# Substitutions in a minibinder against Sm D2

The target was small nuclear ribonucleoprotein Sm D2 from Schizosaccharomyces pombe.

Target sequence: MADLVDKPRSELSEIELARLEEYEFSAGPLSVLQQAVKNHDQVLINCRNNKKLLARVKAFDRHSNMVLENVKEMWTEKKRTASGKKGKAINKDRFISKMFLRGDGVVLVVRIPSA

Starting binder sequence: PLPASTIVNKDNKDEVKRAILEVVREFSNLRLEFDLDVSEEVFEEVERFLKRELGGYGDRVTYEIYKRRPQ

All structures and changes in binding described here were computed, not measured.

## The binder's first strand, first helix and nearby loops

The first mutant carried glutamate in place of Ser5, in the binder's first strand. The starting design, which served as the parent, could not be placed reliably on the target, so none of its residues had known contacts. Predicted affinity fell relative to the parent. The mutant's position was also uncertain, leaving the loss unexplained.

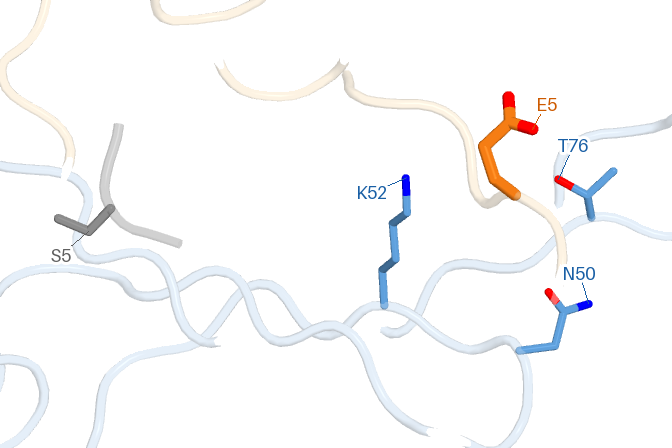
Glutamate (orange) in place of Ser5 (gray), with target Asn50, Lys52 and Thr76 (blue) and the parent overlaid on the mutant's pose. Throughout, dashed lines are the polar contacts of just the one model drawn; the discussion ignores those that don't recur across predictions.

In the first helix, phenylalanine replaced Glu15 and Glu26, leucine replaced Ala19, and tyrosine replaced Glu22. This mutant was predicted to perform worse than the parent. Trading acidic surface for large hydrophobic groups produced no defined interface, and the loss could not be assigned to any one substitution.

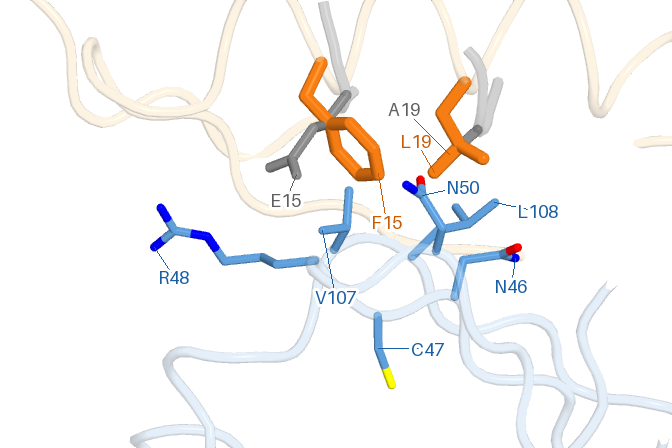
Phenylalanine in place of Glu15 and leucine in place of Ala19, with target Asn46, Arg48, Asn50 and Leu108.

With glutamine in place of Ala4, in the first strand, modelled binding got worse. The longer, polar side chain had no dependable contacts from which to infer a cause.

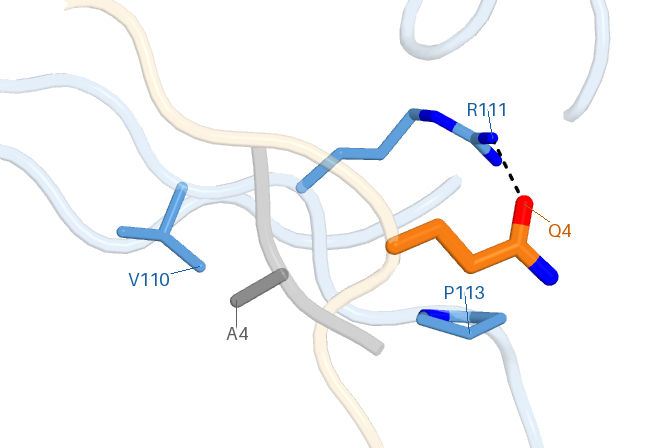
Glutamine in place of Ala4, with target Val110, Arg111 and Pro113.

The next mutant combined glutamine in place of Ser5 and isoleucine in place of Thr6 in the first strand, isoleucine in place of Lys10 in the following loop, and asparagine in place of Ala19 in the helix. Introducing these lowered predicted binding. The binding mode remained unresolved, and their individual effects could not be separated.

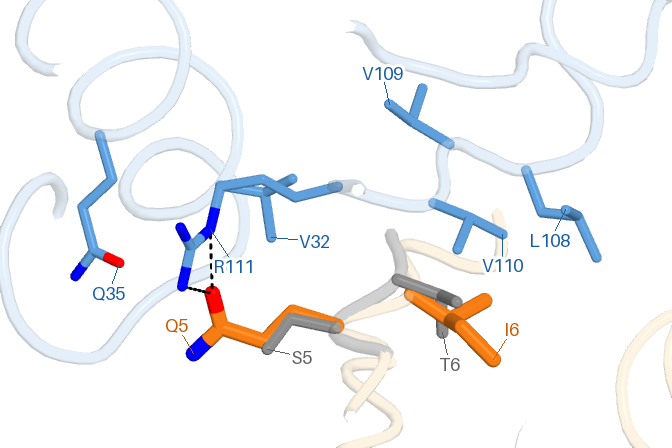
Glutamine in place of Ser5 and isoleucine in place of Thr6, with target Val32, Gln35 and Leu108 to Arg111.

For the mutant with methionine in place of Asn9, in the loop after the first strand, predicted affinity stayed about level. A flexible hydrophobic side chain here was not enough to settle the binder on the target, and the parent was kept.

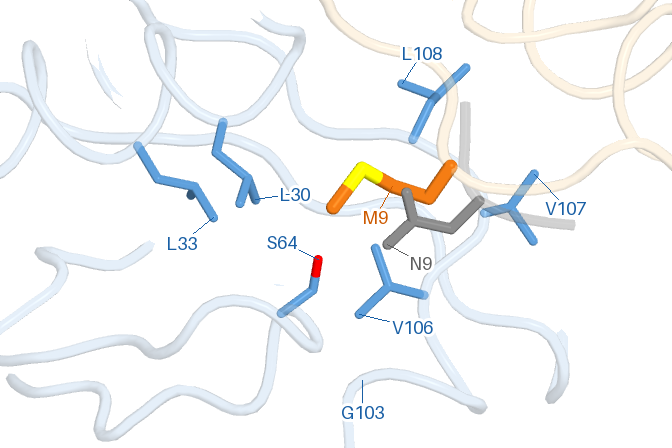
Methionine in place of Asn9, with target Leu30, Leu33, Ser64, Val106 and Val107.

Methionine in place of Val16 and phenylalanine in place of Ala19, both in the helix, were combined with two loop substitutions, methionine in place of Phe27 and histidine in place of Arg69. The mutant performed worse than the parent in the prediction. No trustworthy arrangement of the chains emerged to show why.

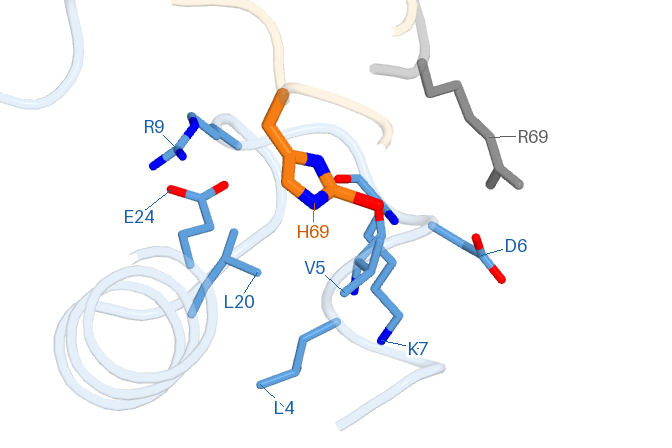
Histidine in place of Arg69, with target Val5, Leu20 and Glu24 and the parent overlaid on the mutant's pose.

Another mutant had leucine in place of Val8 in the first strand and, in the loops, tyrosine in place of both Asn9 and Lys10 and serine in place of Phe27. Computed binding got worse. The interface was still undefined, and no substitution could be singled out as the cause.

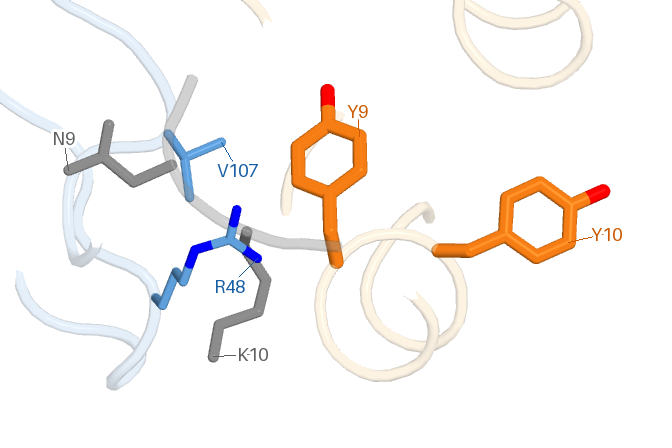
Tyrosines in place of Asn9 and Lys10, with target Arg48 and Val107 and the parent overlaid on the mutant's pose.

Introducing arginine in place of the loop residue Lys10 left predicted binding essentially intact. This was consistent with an exchange that conserved positive charge, although the binder's placement stayed in doubt. The substitution was not retained.

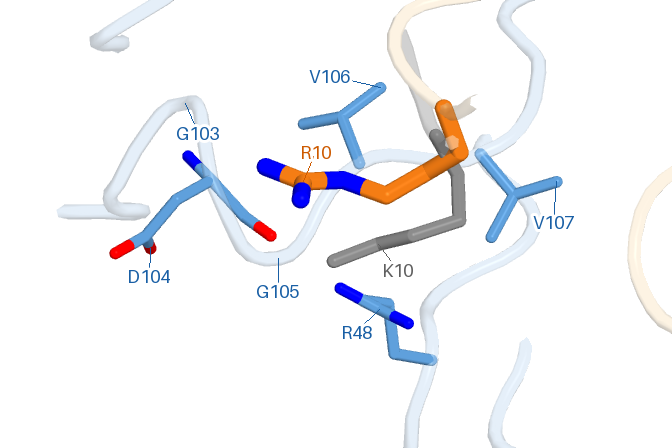
Arginine in place of Lys10, with target Arg48 and Gly103 to Val107.

Leucine in place of Ala19 was then tested alone in the helix. Predicted affinity fell, again without interpretable contacts, and the starting design remained the parent. Every mutant that enlarged this residue had fared worse, suggesting limited room there, although only this one isolated the effect.

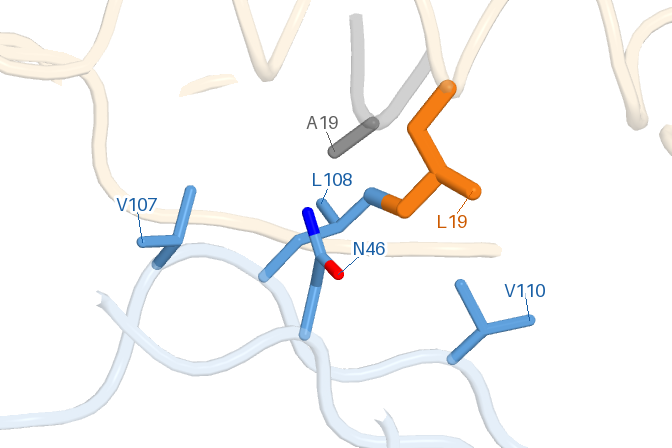
Leucine in place of Ala19, with target Asn46, Val107, Leu108 and Val110.

## The binder's second strand and adjoining loop

Lysine was put in place of Arg31, a second-strand residue whose contacts were unknown. The mutant was predicted to perform far better than the parent and became the new parent. The binder now took up a defined position, yet its Lys31 made no persistent contact with the target. The contacts therefore did not explain the gain, which may have arisen indirectly through the binder's own conformation.

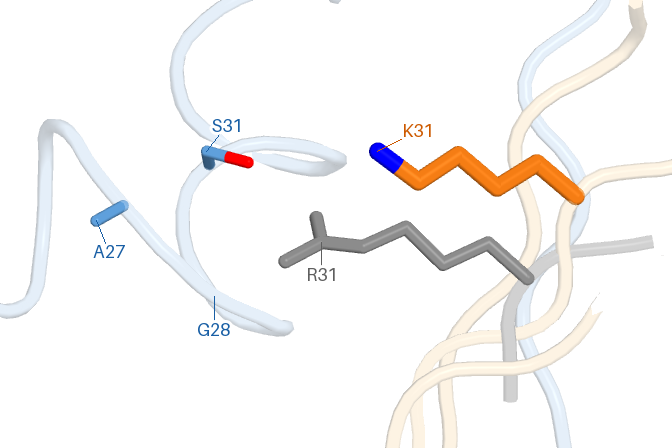
Lysine in place of Arg31, with target Ala27, Gly28 and Ser31.

On this background, glutamine was tried in place of Asp35, a loop residue that rested against target Pro29. Modelled binding stayed about where it was, and the parent was kept. Gln35 touched target Gly28 and Pro29 and hydrogen-bonded to the backbone of target Ala27. Among other changes, binder Glu26 gained a salt bridge to target Lys52, while the backbone of binder Asp11 lost its hydrogen bond to target Arg48. Gains and losses may have cancelled, particularly as new polar contacts must repay the cost of displacing water.

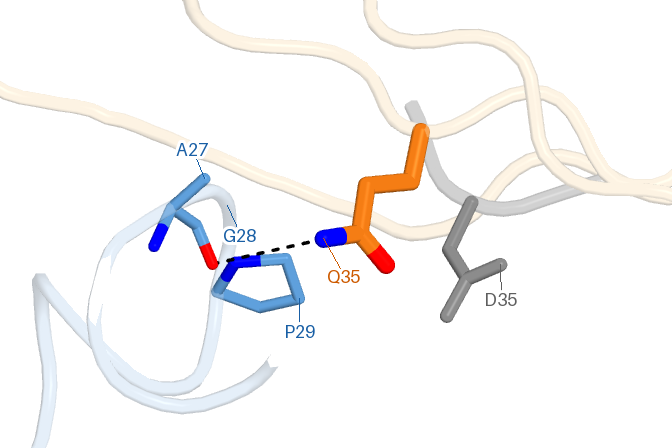
Glutamine in place of Asp35, with target Ala27, Gly28 and Pro29.

## The binder's first strand and following loop

Tyrosine was placed alone at Lys10, which had no lasting contact with the target. The substitution lowered predicted binding and was discarded. Tyr10 hydrogen-bonded to target Arg48 and lay against both that residue and target Val107, and the binder shifted. Backbone pairing with target Arg111 passed from binder Pro3 to Ser5, and binder Leu2 left target Pro113. Binder Thr6 and Ile7 reached target Val110 and Leu30, respectively. The strand's side chains may have suited their new positions too poorly to offset the lost contacts.

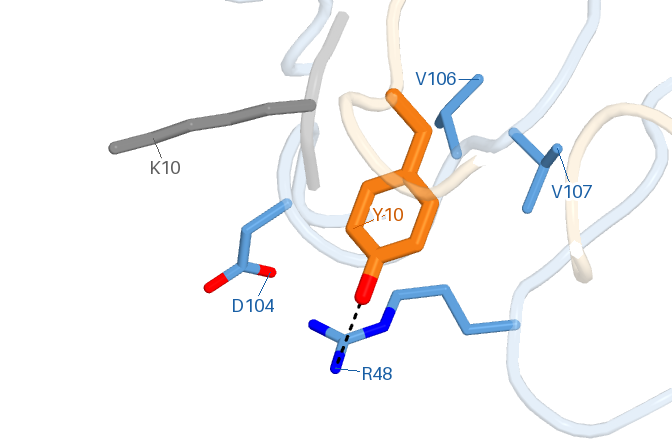
Tyrosine in place of Lys10, with target Arg48, Asp104, Val106 and Val107 and the parent overlaid on the mutant's pose.

Tyrosine in place of Lys10 was next combined with valine in place of Thr6, leucine in place of Ile7 and valine in place of Asn9. In the parent, Thr6 hydrogen-bonded to the backbone of target Val107 and touched target Leu108, Ile7 only grazed target Ser64 and Val107, and neither loop residue held a steady contact. Predicted affinity rose sharply, and this mutant became the parent.

The binder shifted again, with its Ser5 replacing Pro3 opposite target Arg111. Binder Val6 lay against target Leu108 and Val110, while binder Leu7 nestled among target Pro29, Val32 and Leu33 and paired through its backbone with target Val109. Binder Val9 and Tyr10 both formed backbone hydrogen bonds with target Val107. The valine also touched target Val106, the tyrosine again engaged target Arg48, and binder Phe27 reached target Val110. Because tyrosine alone had produced a similar shift with a worse outcome, the accompanying substitutions probably fitted the strand to the hydrophobic surface in its new register. Their separate shares of the gain were not established.

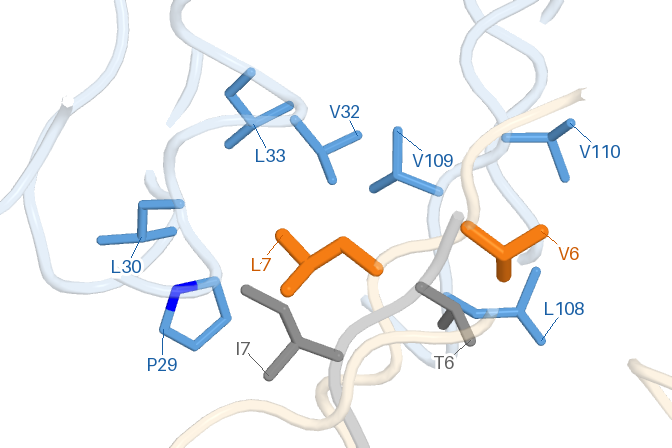
Leucine in place of Ile7 and valine in place of Thr6, with target Pro29, Val32, Leu33 and Leu108 to Val110 and the parent overlaid on the mutant's pose.

Tyrosine was then put in place of Ala4, which made only glancing contact with target Val110, Arg111 and Pro113. The mutant was predicted to perform better than the parent and was carried forward. Tyr4 packed against target Val110 and Pro113, and binder Phe27 gained contact with target Leu44. The ring probably covered nonpolar surface that alanine could scarcely reach. Glutamine, which lacks such a ring, had been unfavorable here, albeit in the starting design.

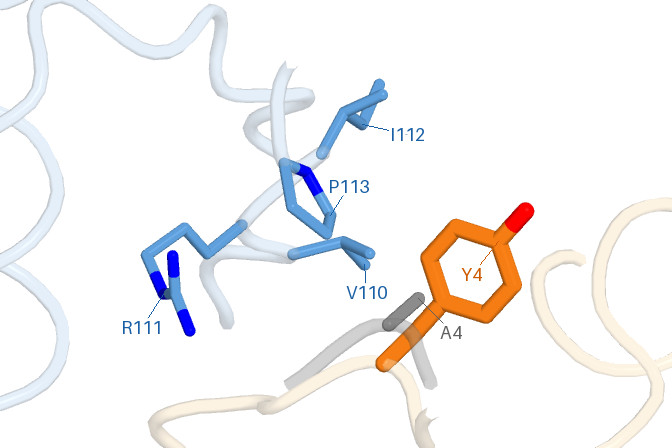
Tyrosine in place of Ala4, with target Val110, Arg111, Ile112 and Pro113.

The next substitution was lysine in place of Ser5, which touched target Val32 and paired with the backbone of target Arg111. Modelled binding got far worse, and serine was retained. Lys5 preserved both interactions, but binder Ala19 and Glu22 lost their contacts with target Asn46, and binder Val9 no longer packed against target Val107. Gains elsewhere included the salt bridge from binder Glu26 to target Lys52, so the contacts did not clearly account for so large a loss. Glutamate here, and glutamine within a combined mutant, had also fared worse, suggesting that long side chains fitted poorly whatever their charge.

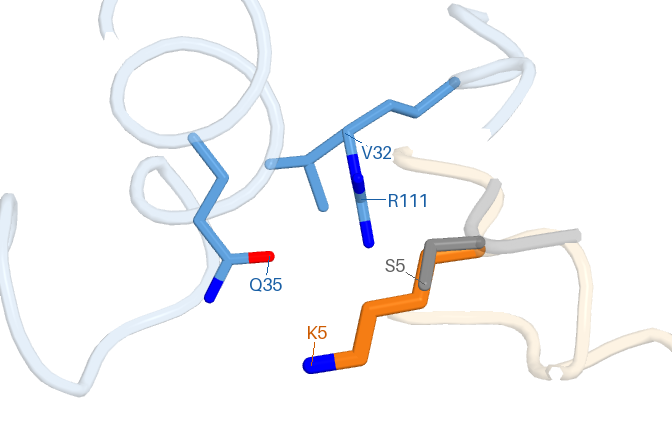
Lysine in place of Ser5, with target Val32, Gln35 and Arg111.

Alanine was tested in place of Leu7, which contacted target Pro29, Val32 and Leu33 and paired with target Val109. Introducing it lowered predicted binding, so leucine was kept. Ala7 maintained the backbone pairing and still touched target Pro29 and Val32, but fell short of target Leu33. Contacts also changed elsewhere, including the loss of binder Phe27 from target Ile112. The likely cost was incomplete filling of the hydrophobic site between the target's helix and strand.

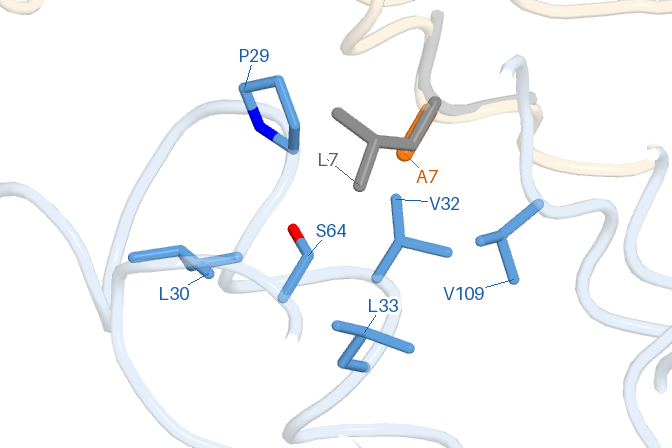
Alanine in place of Leu7, with target Pro29, Val32, Leu33 and Val109.

## The contact at target Pro29

Leucine was put in place of Glu33, a second-strand residue that leaned on target Pro29. Predicted affinity stayed about level, and the parent was unchanged. Binder Leu33 touched the same proline. Salt bridges appeared from binder Glu26 and Arg69 to target Lys52 and Glu24, respectively, while some packing at target Val32 and Val107 was lost. The aliphatic part of glutamate may already have supplied what this contact required.

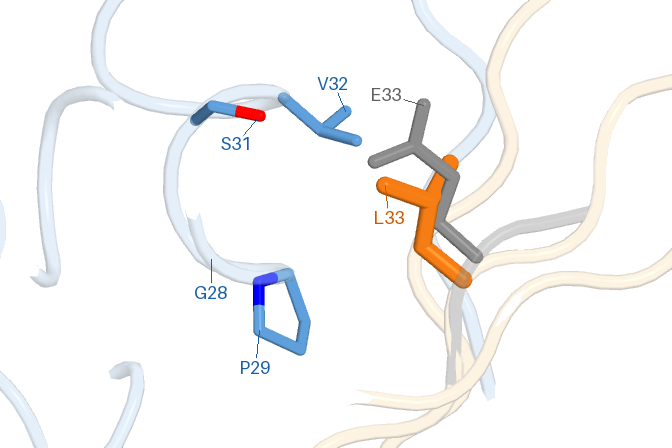
Leucine in place of Glu33, with target Gly28, Pro29, Ser31 and Val32.

## The interface as a whole

The best design carried Tyr4, Val6, Leu7, Val9, Tyr10 and Lys31 as its substitutions. It had a confidently modelled interface and was predicted to bind far better than the starting design.

Final binder sequence: PLPYSVLVVYDNKDEVKRAILEVVREFSNLKLEFDLDVSEEVFEEVERFLKRELGGYGDRVTYEIYKRRPQ

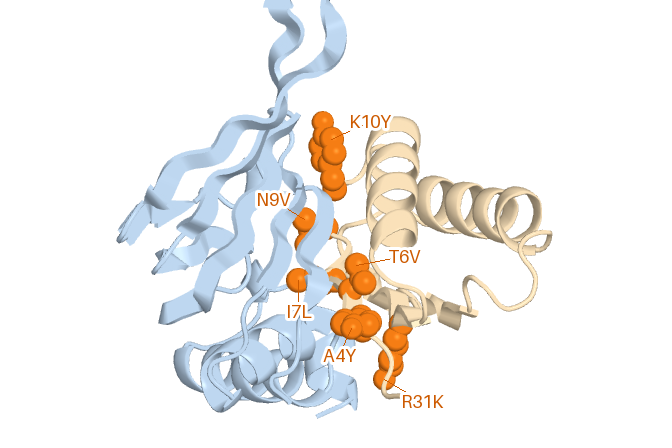
The final complex, with the target in pale blue, the binder in pale orange and the side chains that differ from the start as orange spheres.

The predictions favored a binder whose first strand and following loop paired with the backbone of target Val107, Val109 and Arg111 while covering the hydrophobic surface alongside. Single substitutions supported an aromatic ring at binder position 4, against target Val110 and Pro113, a small serine at position 5, and an aliphatic side chain at position 7 long enough to reach target Leu33. Valines at positions 6 and 9, and tyrosine at position 10 against target Arg48, were favored only as part of a set that included Leu7.

The binder's helix completed the modelled interface, with Arg18 hydrogen-bonded to target Asn50, Glu22 engaging target Asn46 and Lys52, Ala19 against target Asn46 and Leu108, and Val23 against target Val110. Just beyond it, binder Phe27 covered target Leu44, Val110 and Ile112. Of these positions, only Ala19 was varied alone. Lysine was strongly preferred to arginine at binder position 31, for reasons the contacts did not reveal.

The predictions argued against lengthening binder residue 5, truncating residue 7, introducing Tyr10 without the neighboring substitutions and, at least in the starting design, enlarging Ala19. Near target Pro29, neither an extra hydrogen bond from binder position 35 nor a more hydrophobic residue at position 33 brought a clear predicted benefit.